Mutations in a helical minibinder against an ESAT-6-like protein

The starting design was a 79-residue minibinder that laid two helices along its largely helical target, an ESAT-6-like protein from Glycomyces. Every structure and every change in binding described here was computed, not measured.

Target sequence: MSSGQIKLDYATMEESSQRIHTDAQSINDALADLASKLDALEWEDAAAEAYQAQRTEWDQSLAKLNELLVQIGTAVDNAKIRYQEVEAANRARFM

Starting design: SVKEAREKFREFVRRVKGVISQAEEEIRDLREEGEREEAERLKELLEEAIETFEKAIRIIVRFIEEAGSTREELEEILQ

Co-folded model of the target and the binder:
Amino acid sequence: MSSGQIKLDYATMEESSQRIHTDAQSINDALADLASKLDALEWEDAAAEAYQAQRTEWDQSLAKLNELLVQIGTAVDNAKIRYQEVEAANRARFM
Amino acid sequence: SVKEAREKFREFVRRVKGVISQAEEEIRDLREEGEREEAERLKELLEEAIETFEKAIRIIVRFIEEAGSTREELEEILQ
Repeated sequence: MSSGQIKLDYATMEESSQRIHTDAQSINDALADLASKLDALEWEDAAAEAYQAQRTEWDQSLAKLNELLVQIGTAVDNAKIRYQEVEAANRARFM
Repeated sequence: SVKEAREKFREFVRRVKGVISQAEEEIRDLREEGEREEAERLKELLEEAIETFEKAIRIIVRFIEEAGSTREELEEILQ
């Protein structure tokens, strides 16, 4: 009973962790595509200067977001590992 | 084109909302399992990510408006 419920919990946690990592990569890809589309536009001279001035803030925000998404995925992975270790210890005690 | 940039922005917003929703679910699961310290750690990371995401949105909205999109079009995406 508890072993079967724990297995289902592991599968759910593993799927969620993998989905977060996949979404983080997809977010990075979407941002790269967006930047490419904006770079390809024909900007008027004044607008081109404003765009380039803002690209540094854009790059900084992207780097920070990517760092945070990696940390979130890592935190979820660590919780999964601890959950698996507790389940394995419980199983060993009842064998 | 501006339309293509707007569609990539829509995809970006959708995927970030998905990650936020998933992280909130994991925080809830950790709390229910008694992992309060880990849940609070994840919550702090998520809050910082949300702030960073909102900053990025403001920058991107400026770019797409300067490229010719209307405010109404962008607010529809951010709904």

From the binder's first helix, F12, V16 and V19 met a hydrophobic stretch that included target I27, L31, L65 and L69. The second helix ran from target I72 toward W58 and Y51. Each mutant was built on the best design so far, the incumbent, and compared with it.

Mutant 1. I to L at position 60, in the second helix, left a large predicted advantage with the incumbent. Isoleucine had rested against target L34 and W58, whereas with leucine the binder could not be placed reliably. The two are isomers, so side-chain shape probably mattered here. The mutation was dropped.

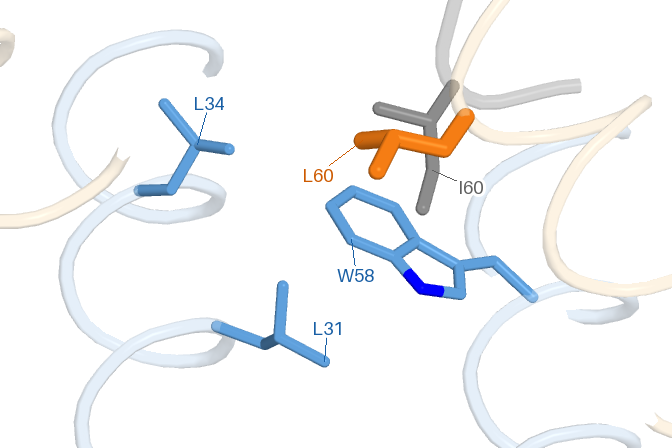
I to L at position 60, with the old side chain in gray, the new one in orange, and target L31, L34 and W58 in blue. Throughout, dashed lines are the polar contacts of just the one model drawn; the text counts only contacts that most of the models share.

Mutant 2. With D to I at position 29, in the first helix, predicted binding improved. Neither residue touched the target consistently, so the contacts did not explain the gain. This mutant became the incumbent.

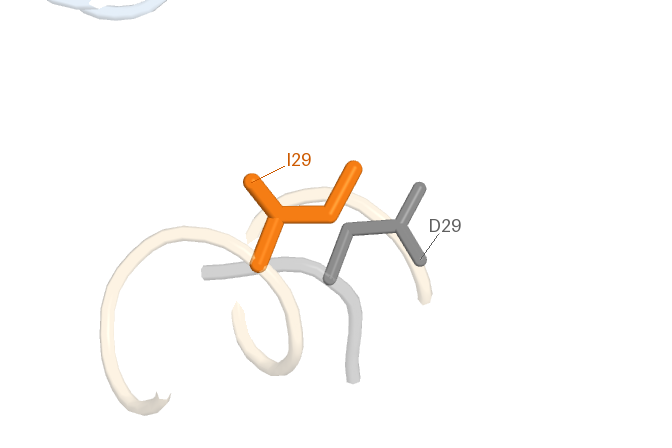
D to I at position 29, with no target residue near enough to be drawn.

Mutant 3. For E to V at position 26, also in the first helix, the prediction was far better. Both side chains lay against target V76, but binder Q22 now touched and hydrogen-bonded to target S16, and binder I29 reached target D9. Taking a charge off a hydrophobic surface may have let the helix settle more closely. The valine was carried forward.

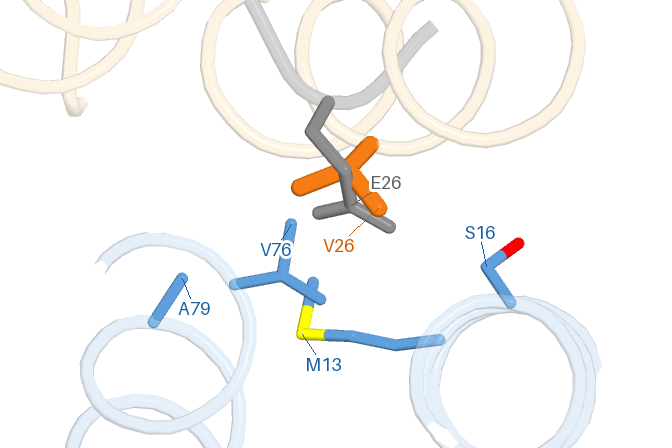
E to V at position 26, with target M13, S16, V76 and A79.

Mutant 4. L to F at position 30, late in the first helix, gave the predicted advantage to the incumbent. The ring kept leucine's contact with target A79 and added M13. Elsewhere, binder F53 gained contacts while binder F12, V19 and R62 lost some, suggesting that the extra bulk disturbed the wider fit. Leucine stayed.

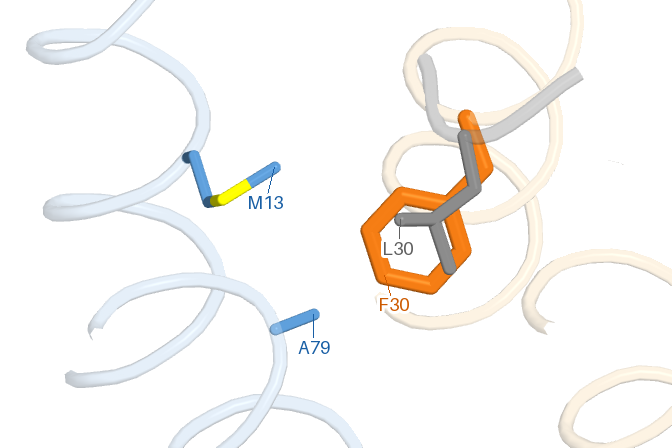
L to F at position 30, beside target M13 and A79.

Mutant 5. With I to L at position 29, predicted binding was essentially unchanged. By now the isoleucine lay against target D9, T12 and M13. Leucine did likewise and added a backbone hydrogen bond to target Y83. Either aliphatic shape seemed acceptable, and isoleucine was retained.

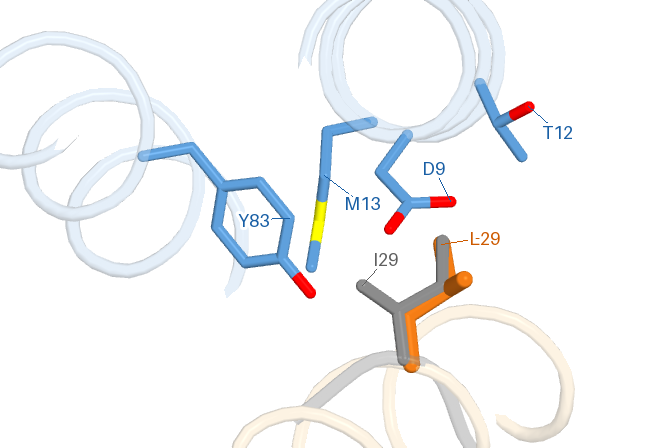
I to L at position 29, with target D9, T12, M13 and Y83.

Mutant 6. For V to L at position 16, in the first helix, the prediction showed no real difference. Both residues met target I27, and binder I29 picked up target Y83. Valine apparently supplied enough hydrophobic surface already, and it remained.

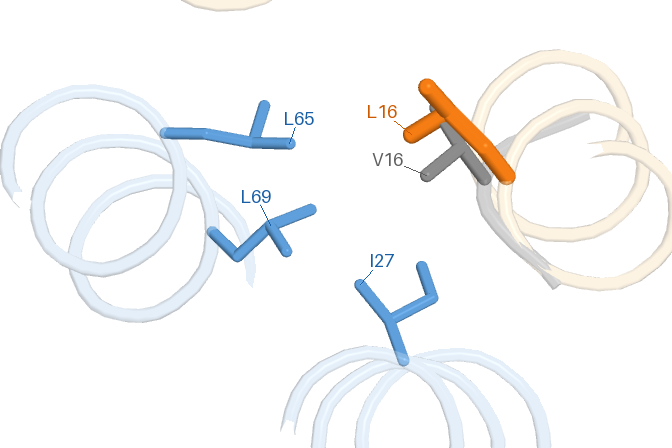
V to L at position 16, near target I27, L65 and L69.

Mutant 7. E to V at position 66, late in the second helix, tied with the incumbent in predicted binding. Either side chain leaned on W43 in a target loop, while binder R62 lost touch with target Q54. A more hydrophobic partner for this tryptophan offered no evident benefit and was not kept.

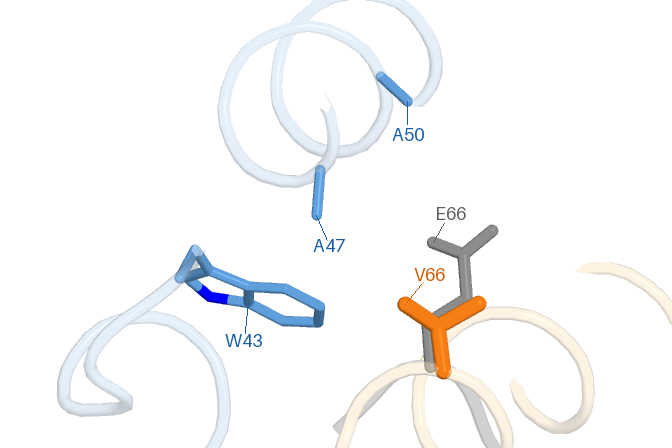
E to V at position 66, with target W43, A47 and A50.

Mutant 8. With R to H at position 28, in the first helix, computed binding stayed about level. Arginine had only grazed target D9, and histidine made no lasting contact, as might be expected of a peripheral position. Binder R62 again lost target Q54. The incumbent stood.

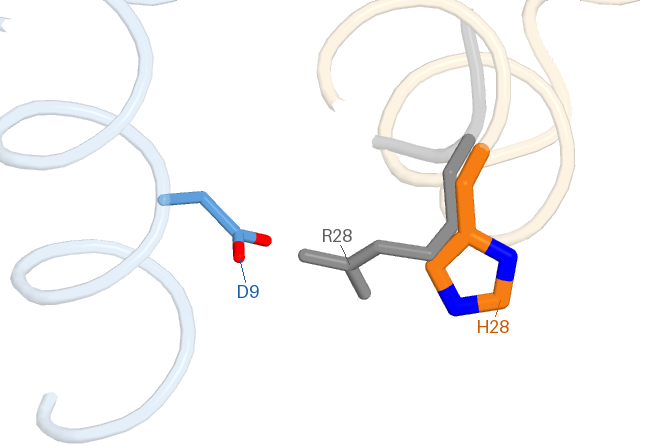
R to H at position 28, near target D9.

Mutant 9. For K to E at position 55, in the second helix, the computed call was no difference. Lysine had brushed target E57 and S61. Glutamate hydrogen-bonded to S61 but brought its negative charge near E57, which gained a salt bridge to binder R62. These effects, with some shifted packing elsewhere, may have cancelled. Lysine was kept.

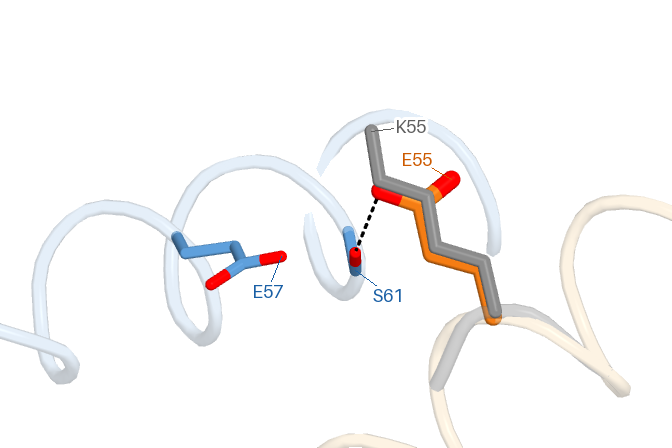
K to E at position 55, with target E57 and S61.

Mutant 10. F to W at position 63, in the second helix, produced a predicted tie with the incumbent. Phenylalanine already sat among target L38, Y51, Q54 and W58. Tryptophan also reached target R55 and hydrogen-bonded to Q54. Binder F53 gained contacts too, but losses at binder F12 and V19 perhaps offset the additions. Phenylalanine stayed.

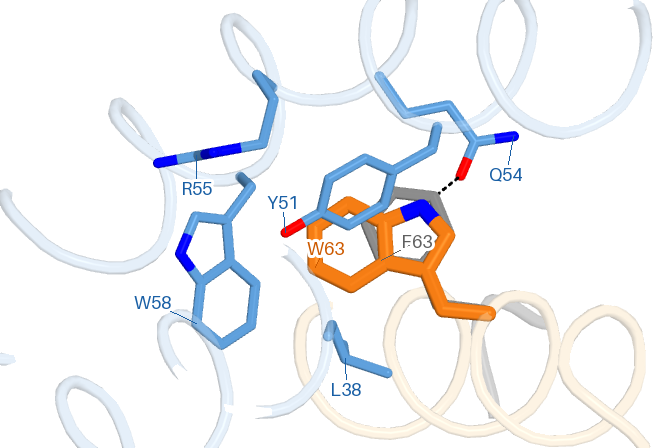
F to W at position 63, among target L38, Y51, Q54, R55 and W58.

Mutant 11. With I to T at position 60, predicted binding improved over the incumbent. Packing against target L34 and W58 gave way to a hydrogen bond with W58. Binder T52 also gained contact with target S61, and binder K55 formed a salt bridge with target E57. Threonine branches at the beta carbon, like isoleucine and unlike leucine, so the site may prefer a compact side chain of that shape, especially one offering the tryptophan a polar partner. Threonine was carried forward.

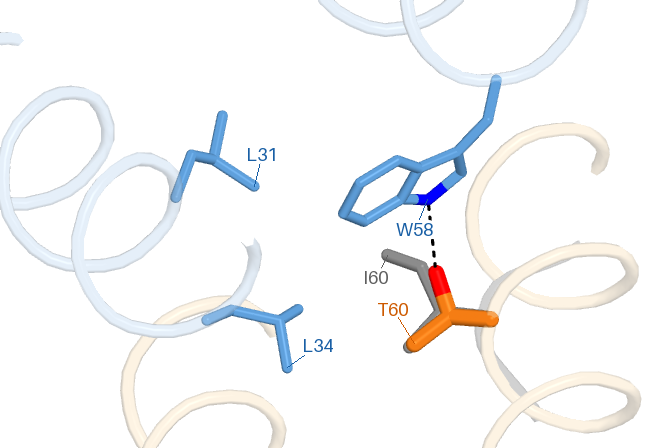
I to T at position 60, with target L31, L34 and W58.

Mutant 12. For G to S at position 18, in the first helix, the prediction was much the same. Glycine had scarcely reached target D23, whereas serine hydrogen-bonded to it. Such a bond may earn little when water can serve equally well. Glycine remained.

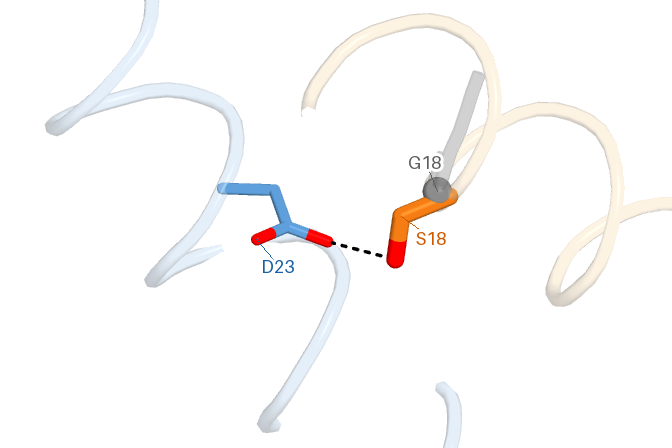
G to S at position 18, beside target D23.

Mutant 13. I to V at position 27, together with F to I at position 63, drew level with the incumbent in predicted binding. Binder position 27, in the first helix, had no consistent contact either way. Binder I63 still met target L38, Y51, Q54 and W58 and added W43, while target E57 switched its salt bridge from binder K55 to R62. An aromatic ring seemed dispensable, at least in this pairing. Neither mutation was kept.

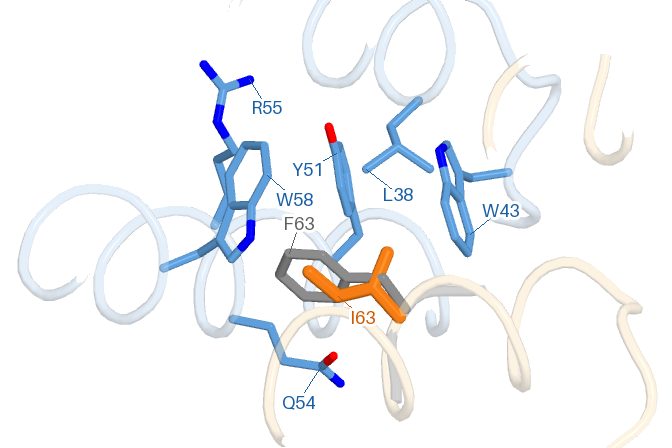
F to I at position 63, among target L38, W43, Y51, Q54, R55 and W58.

Mutant 14. With E to L at position 35 and A to L at position 49, predicted binding improved. In the binder's loop, L35 traded a salt bridge with target R82 for packing against R82 and Y83. In the second helix, where alanine had touched only target L68, L49 also reached target L65, L69 and I72. Binder R41 gained a hydrogen bond to target Q71, and binder L42 met target V76. Fuller hydrophobic packing was a plausible cause, though neither mutation was tested alone. Both were carried forward.

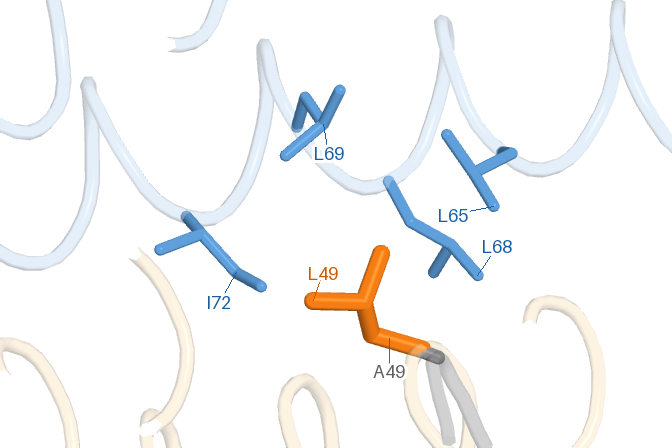
A to L at position 49, with target L65, L68, L69 and I72.

Mutant 15. For R to G at position 15, in the first helix, no clear difference was predicted. Arginine had formed a salt bridge with target D23 and lain against target S26 and I27. Glycine hardly reached that surface, and binder E11 lost target A30. The contacts did not explain why this cost so little. Arginine stayed.

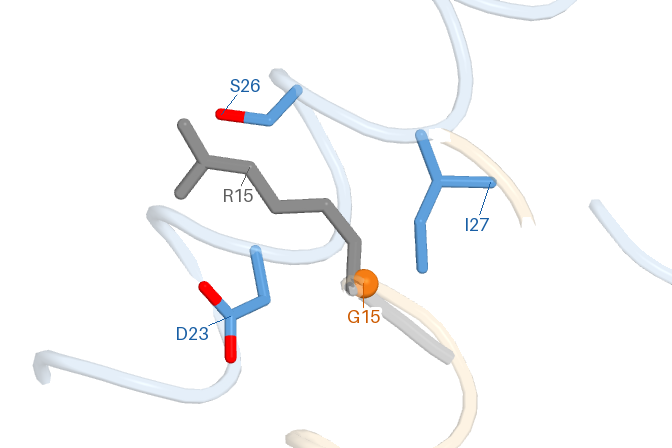
R to G at position 15, near target D23, S26 and I27.

Mutant 16. E to D at position 11, in the first helix, matched the incumbent in computed binding. The shorter side chain only skimmed target A30, where glutamate had rested. Binder R15 gained a hydrogen bond to target S26 and binder F53 lost target L65, changes that apparently balanced. Glutamate was retained.

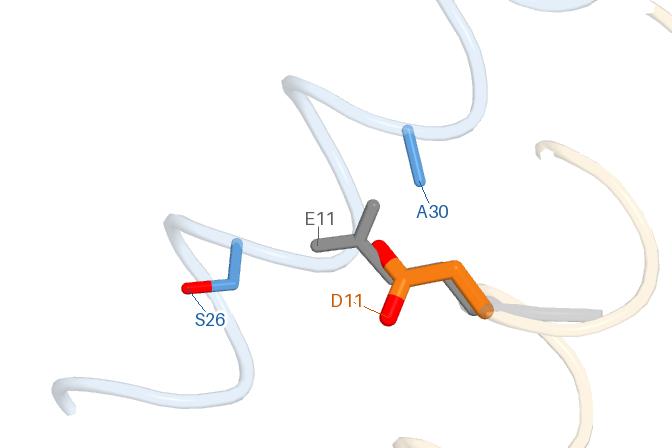
E to D at position 11, with target S26 and A30.

The best design overall was mutant 14, which carried V26, I29, L35, L49 and T60. Its interface was modelled with confidence, and it was predicted to bind far better than the start.

Final design: SVKEAREKFREFVRRVKGVISQAEEVIRILREEGLREEAERLKELLEELIETFEKAIRITVRFIEEAGSTREELEEILQ

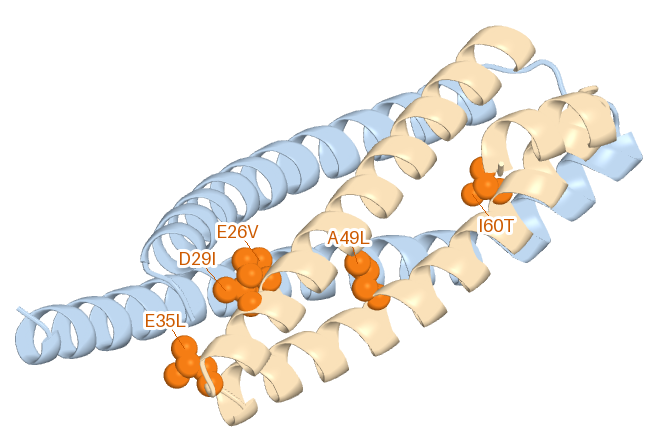
The whole final complex, with the target in pale blue, the binder in pale orange, and side chains that differ from the start as orange spheres.

Against this target, the predictions favored a long hydrophobic face with carefully sized side chains. Binder F12, V16 and V19 on one helix, and L42, L45 and L49 on the other, covered the target's central leucines and isoleucines. Toward one end, the predictions preferred aliphatic residues to acidic ones: valine at binder position 26, facing target M13 and V76, and isoleucine or leucine at 29. Leucines at binder positions 35 and 49 were favored as a pair. Toward the other end, around target W58, they favored a small, hydrogen-bonding threonine at binder position 60 and accepted several sizeable hydrophobic residues at 63.

The choices to avoid on the binder, by these predictions, were leucine at 60, phenylalanine at 30, glutamate at 26 and aspartate at 29. Flanking positions 11, 15, 18, 28, 55 and 66 tolerated the mutations tried, and an extra hydrogen bond or contact did not by itself ensure better predicted binding.